Substitutions in a minibinder designed against RelE

The target is the bacterial addiction module toxin RelE: MHMKRLFWIGSSREDLKEFPDEVRNEMGHGLYLAQMGERHNHAKTLSGLGSAKIIEIRENDRSGTYRVVYSVEMEEFIFVLHAFQKKSKSGISTPKQDVNLIKRRLKEAESLYKELTRENNNEKKDQI

The starting binder is: MKVIYYKGSGRESFVYLFGGAPFSRPPSEFERIKREIAEKYPAAEFLEVDDPEEFERLIRELE

Computed backbone of the complex, before any changes:
């Protein structure tokens, strides 16, 4: 497999659909690049979450700043964890409630990853 | 995997990989993107539509 599989966690897909059209299209392209093993020009690794594989794409619009956060697991999977507009009242950093949601959804993604890898192991002669 | 695309009348081309998010790029990049997808997924099925409303309808039906 050369292109990573992409999964949506929680309401991340519906939340992305609510973005302004130009932002939504640019985020979609960024997720395509992630599936191809690349990174959008406006992507950065999120620090403070304890993993270098948590990535945020940021796009500005007249209505505000939009962000999509995803994780890359074992170079096989993209898990879209959160899509949101940053309400700029608290500055540039990611708001605390969004950080907490990202952490919670990362745990959901890890559970899904384990389930997916267990199914793969059942299909293989145990290539570990 | 199905890839739906709409080559617009010179403004933008739209691409949707089933299960992902739709996106747009300048038409000049379209053939490169199509080749990149086909290289990584030789079994990909490309479905070209000529109508932006059909593009949106097909995406909704596949979701």

All structures and binding changes described here are computed predictions rather than measurements.

Changing Glu36 to Pro, in the binder's first helix, seems to hurt predicted binding severely. Glu36 hydrogen bonds to target Tyr32, whereas the variant cannot be placed reliably on the target. Proline cannot make that bond and probably also disrupts the helix.

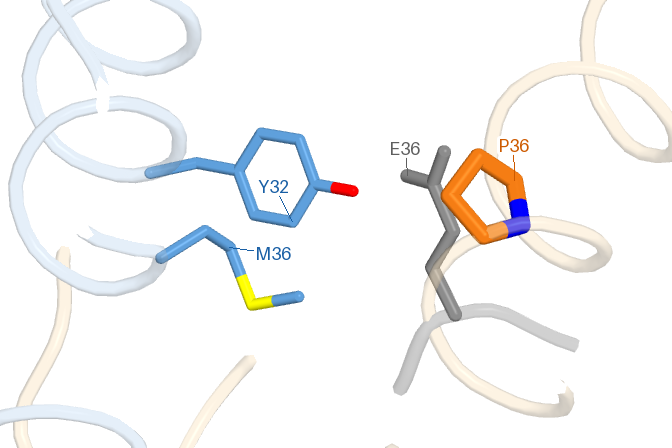
Glu36 to Pro near target Tyr32 and Met36, with the old side chain gray, the new one orange and target residues blue. Only one of the repeated predictions is pictured each time, with dashes for its possible hydrogen bonds; only those that persist from model to model count as bonds in the text.

Modelling Gly20 to Ala, Ser24 to Arg and Tyr41 to Glu together suggests better binding. Ala20, like the glycine, only grazes the target. On the third strand, Arg24 adds a salt bridge to target Asp21 and a backbone hydrogen bond to target Asn25, although the binder's Arg25 loses its salt bridge to target Glu26. In a loop, Glu41 keeps tyrosine's contacts with target Met3 and adds a hydrogen bond to target His2. The new polar pairings plausibly explain the gain, and this variant becomes the parent sequence.

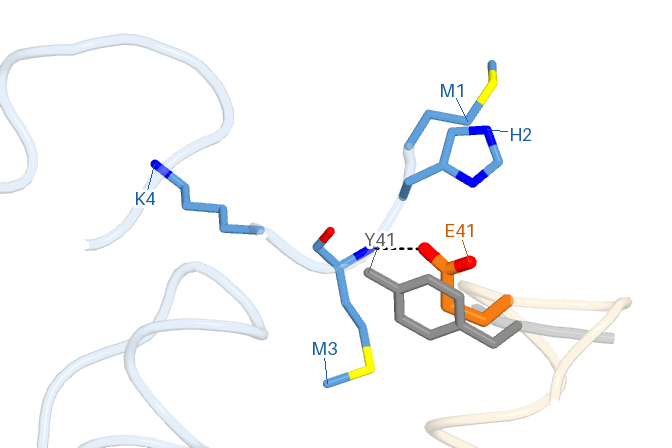
Tyr41 to Glu beside target Met1, His2, Met3 and Lys4.

With Glu41 to Arg and Glu63 to Tyr, we expect much weaker binding than the parent's. No dependable pose emerges. Both substitutions remove a loop carboxylate with a target partner, His2 for Glu41 and Arg13 for Glu63, so either could be responsible.

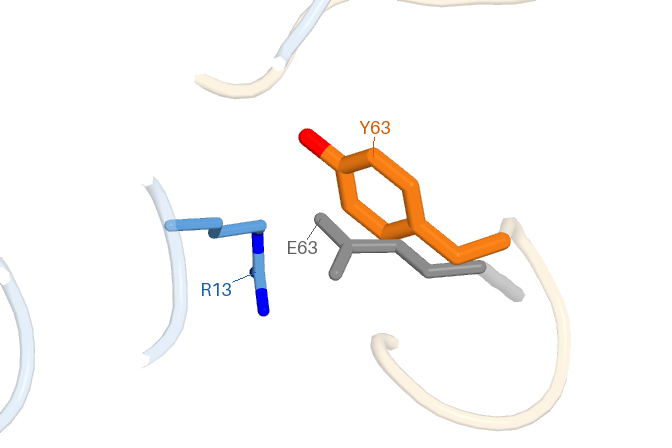
Glu63 to Tyr near target Arg13, with the variant overlaid on the parent's pose.

Combining Ala20 to Val, Ile33 to Arg and Glu41 to Asp appears very damaging to predicted binding. The placement is again uncertain. Valine may crowd the loop, arginine puts a charge in the first helix near target Tyr32, and aspartate may be too short to reach target His2 and Met3.

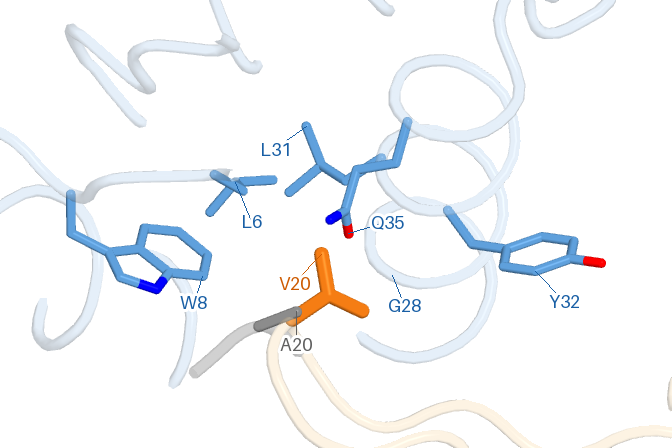
Ala20 to Val among target Leu6, Trp8, Gly28, Leu31, Tyr32 and Gln35.

The prediction for Ala21 to Asp, Phe23 to Glu and Ile37 to Tyr points to far poorer binding. In the parent, binder Ala21 rests on target Trp8, Phe23 on target Gly28, His29 and Tyr32, and Ile37 on target Met3 and Tyr32. The variant has no reliable pose, plausibly because two of these nonpolar side chains become charged and the third grows bulkier.

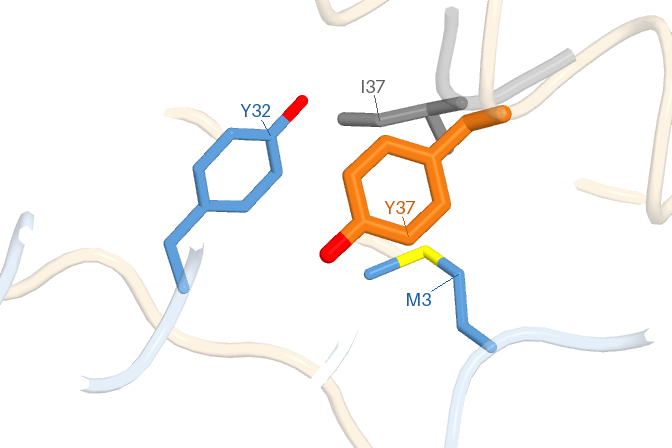
Ile37 to Tyr near target Met3 and Tyr32, with the variant overlaid on the parent's pose.

For the reversions Arg24 to Ser and Glu41 to Tyr, we expect weaker binding. Ser24 keeps the backbone hydrogen bond to target Asn25 but cannot form the salt bridge to target Asp21, and Tyr41 makes no lasting contact. This supports the value of the two charged residues without separating their contributions.

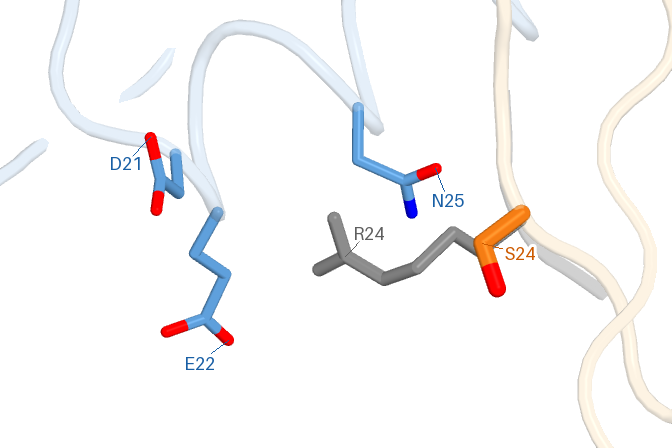
Arg24 to Ser near target Asp21, Glu22 and Asn25.

Pairing Met1 to Tyr with Ala21 to Val seems to reduce predicted binding sharply. The binder adopts a different pose, in which Tyr1 loses methionine's contact with target Met3, and Val21 leaves target Trp8 and only brushes target Asn25. Which substitution drives the move is unclear.

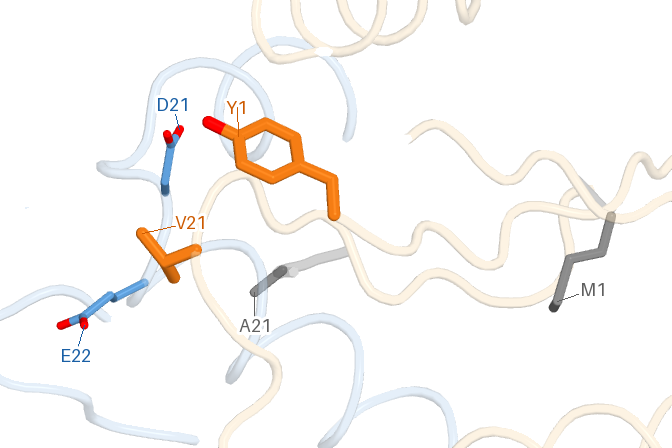
Ala21 to Val and Met1 to Tyr, with target Asp21 and Glu22 drawn and the parent overlaid on the new pose.

Modelling Pro22 to Leu suggests poorer binding. Both loop residues make only marginal contact near target Gly28, so the contacts do not explain the decline. Proline's rigidity may help shape the loop.

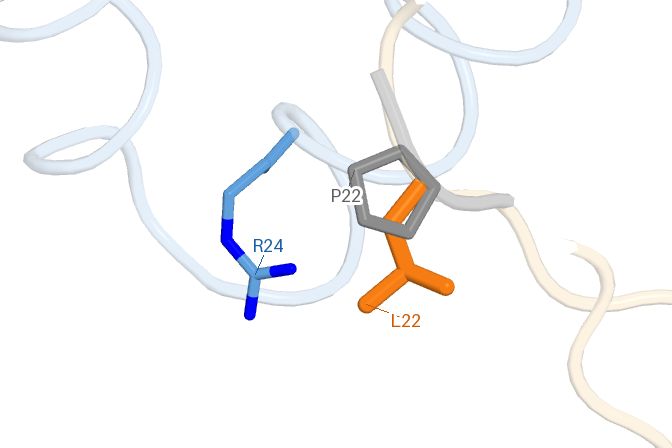
Pro22 to Leu near target Arg24.

With Leu17 to Ile and Ala21 to Ile, we expect much stronger binding. On the second strand, Ile17 gives up leucine's packing against target Met3 and only skims target Tyr32. Ile21, however, extends alanine's contact with target Trp8 to target Leu16, Arg24 and Gly28. Fuller packing of this largely nonpolar hollow is the likely benefit, though neither substitution is tested alone. This variant becomes the parent sequence.

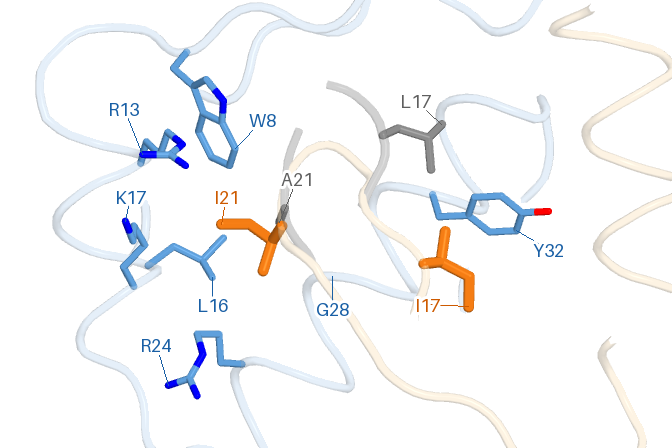
Ala21 to Ile and Leu17 to Ile with target Trp8, Leu16, Arg24, Gly28 and Tyr32.

Changing Phe23 to Ser appears to cost a great deal of predicted binding. The ring lies across target Asn25, Gly28, His29 and Tyr32, while serine hardly reaches even the first of these, and the pose shifts. Glycine leaves an open patch on the target helix, which a broad, flat side chain probably covers well.

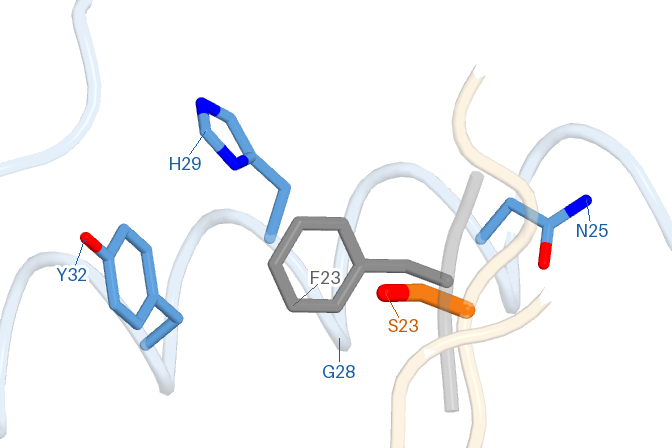
Phe23 to Ser facing target Asn25, Gly28, His29 and Tyr32.

The prediction for Arg25 to Ser, Glu36 to Asn and Pro42 to Val suggests essentially unchanged binding. Ser25 loses arginine's packing on target His29, Asn36 preserves the hydrogen bond to target Tyr32, and Val42 loses a faint contact with target His2. Position 36 therefore seems not to need a charge. The parent is retained.

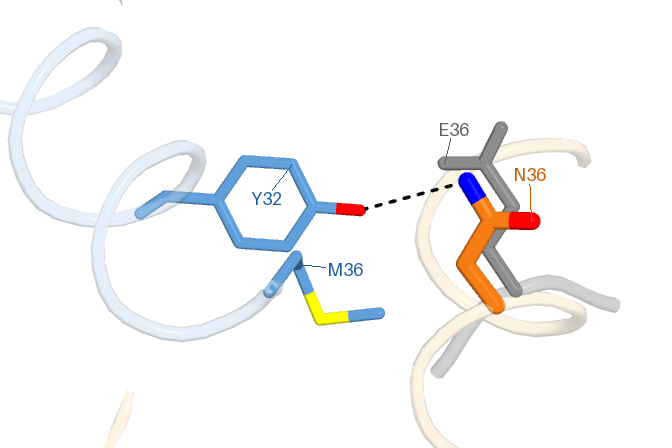
Glu36 to Asn near target Tyr32 and Met36.

For Ile33 to Pro with Pro42 to Tyr, we expect far weaker binding. In the loop after the first helix, Tyr42 gains packing on target Met3 and Met36, but binder Glu36 and Ile37 both lose hold of target Tyr32. Proline may distort that helix, or the tyrosine may push it aside.

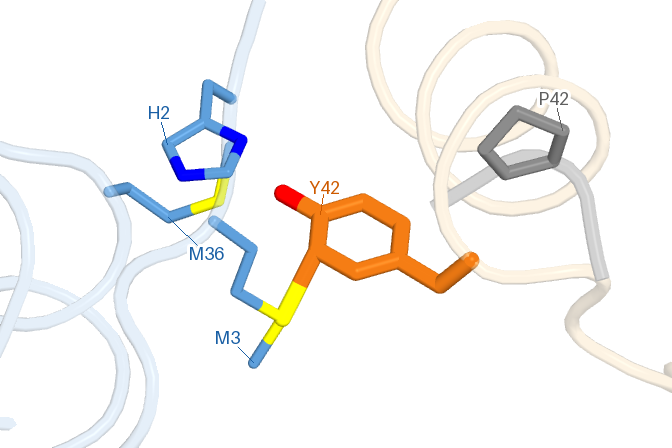
Pro42 to Tyr near target His2, Met3 and Met36.

Together, Met1 to Tyr, Lys40 to Asp and Pro42 to Leu seem to lower predicted binding greatly. Tyr1 adds contacts with target Tyr32 and Gln35, but Leu42 finds no steady partner. At the end of the first helix, Asp40 lacks lysine's long aliphatic stem and loses the packing on target Met36, while binder Glu41 no longer packs against target Met3. These losses may outweigh the additions.

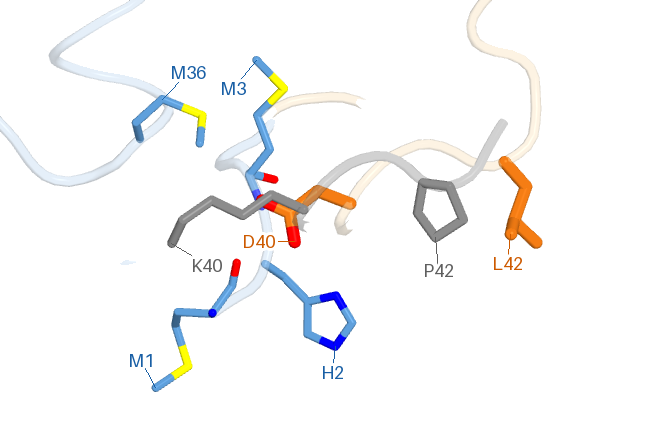
Lys40 to Asp and Pro42 to Leu near target Met1, His2, Met3 and Met36.

Modelling Ile21 to Ala with Arg24 to His suggests much poorer binding. Ala21 retains only target Trp8 of isoleucine's partners, and His24 touches target Asn25 without the salt bridge to target Asp21. Both the emptier hollow and the lost charge probably contribute.

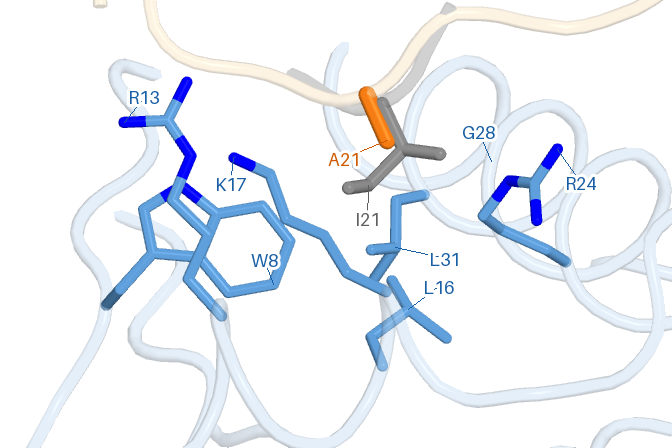
Ile21 to Ala facing target Trp8, Leu16, Arg24, Gly28 and Leu31.

With Ile17 to Phe, Ile33 to Phe and Pro42 to Leu, we expect weaker binding. Phe17 has no stable contact, Phe33 packs on target Tyr32, and Leu42 on target His2, Met3 and Met36. Binder Glu36 and Ile37 lose their contacts with target Tyr32, so the added bulk may displace existing interactions.

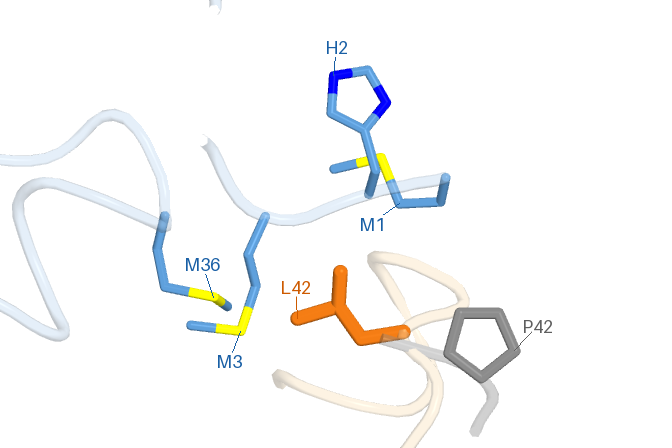
Pro42 to Leu near target Met1, His2, Met3 and Met36, with the parent overlaid on the new pose.

Changing Leu58 to Arg, in the second helix, seems to help predicted binding. Neither residue holds a contact with the target, so the effect is presumably indirect. Elsewhere, the backbones of binder Gly19 and Ala20 gain hydrogen bonds to target Trp8 and Arg13, respectively, while some packing is lost. Those bonds also appear in the variant carrying Asn36, which shows no gain, so the cause remains uncertain. This variant becomes the parent sequence.

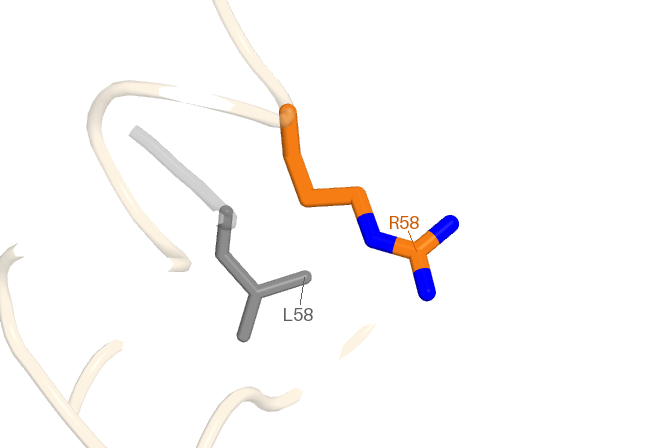
Leu58 to Arg, with no target residue close enough to be drawn.

The prediction for Lys40 to Arg points to poorer binding. Arginine keeps the backbone hydrogen bond to target His2 and the packing on target Met3 and Met36, and adds a hydrogen bond to the latter's backbone. The contacts do not account for the decline.

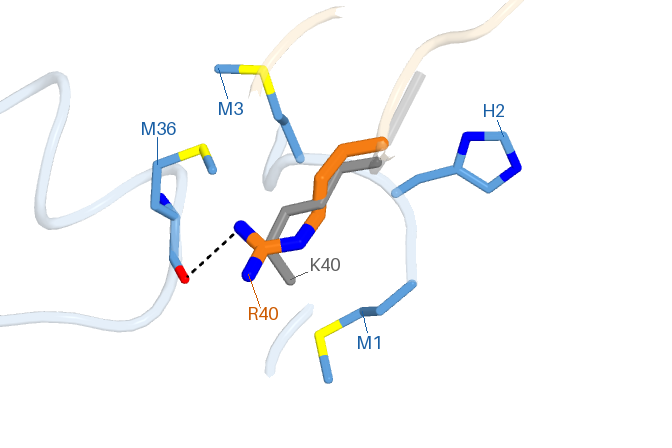
Lys40 to Arg near target Met1, His2, Met3 and Met36.

The best design carries Ile17, Ala20, Ile21, Arg24, Glu41 and Arg58, and is predicted to bind far better than the starting binder, with a confidently modelled interface.

Its sequence is: MKVIYYKGSGRESFVYIFGAIPFRRPPSEFERIKREIAEKEPAAEFLEVDDPEEFERRIRELE

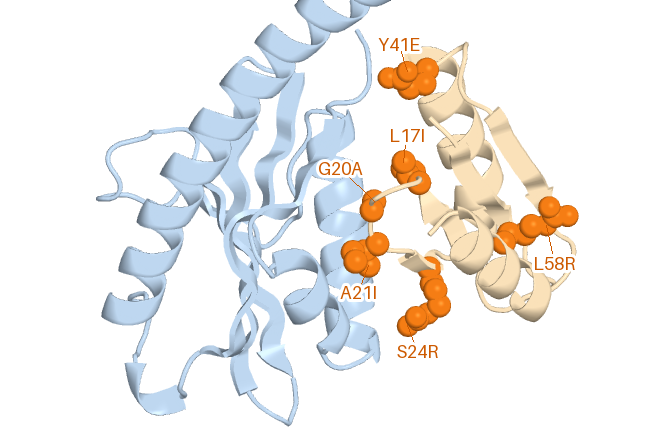
The final complex, with the target pale blue, the binder pale orange and side chains that differ from the start as orange spheres.

The predictions favor a nonpolar center, with isoleucine at binder position 21 against target Trp8, Leu16 and Gly28, and phenylalanine at 23 across target Gly28, His29 and Tyr32. Binder Met1, Ile17, Ile37 and Lys40 extend this packing over target Met3, Tyr32 and Met36. Around it they favor complementary polar groups: binder Arg24 for target Asp21 and Glu22, Glu41 for target His2 and Met3, and Glu63 for target Arg13. Away from the interface, arginine is preferred to leucine at 58.

The predictions argue against proline in the first helix, a small polar residue at 23, leucine at 22 and arginine at 40. Less certainly, since the substitutions come in combination, they disfavor acids in the nonpolar center, tyrosine at 1 and bulky residues at 42. Added contacts alone do not guarantee better predicted binding.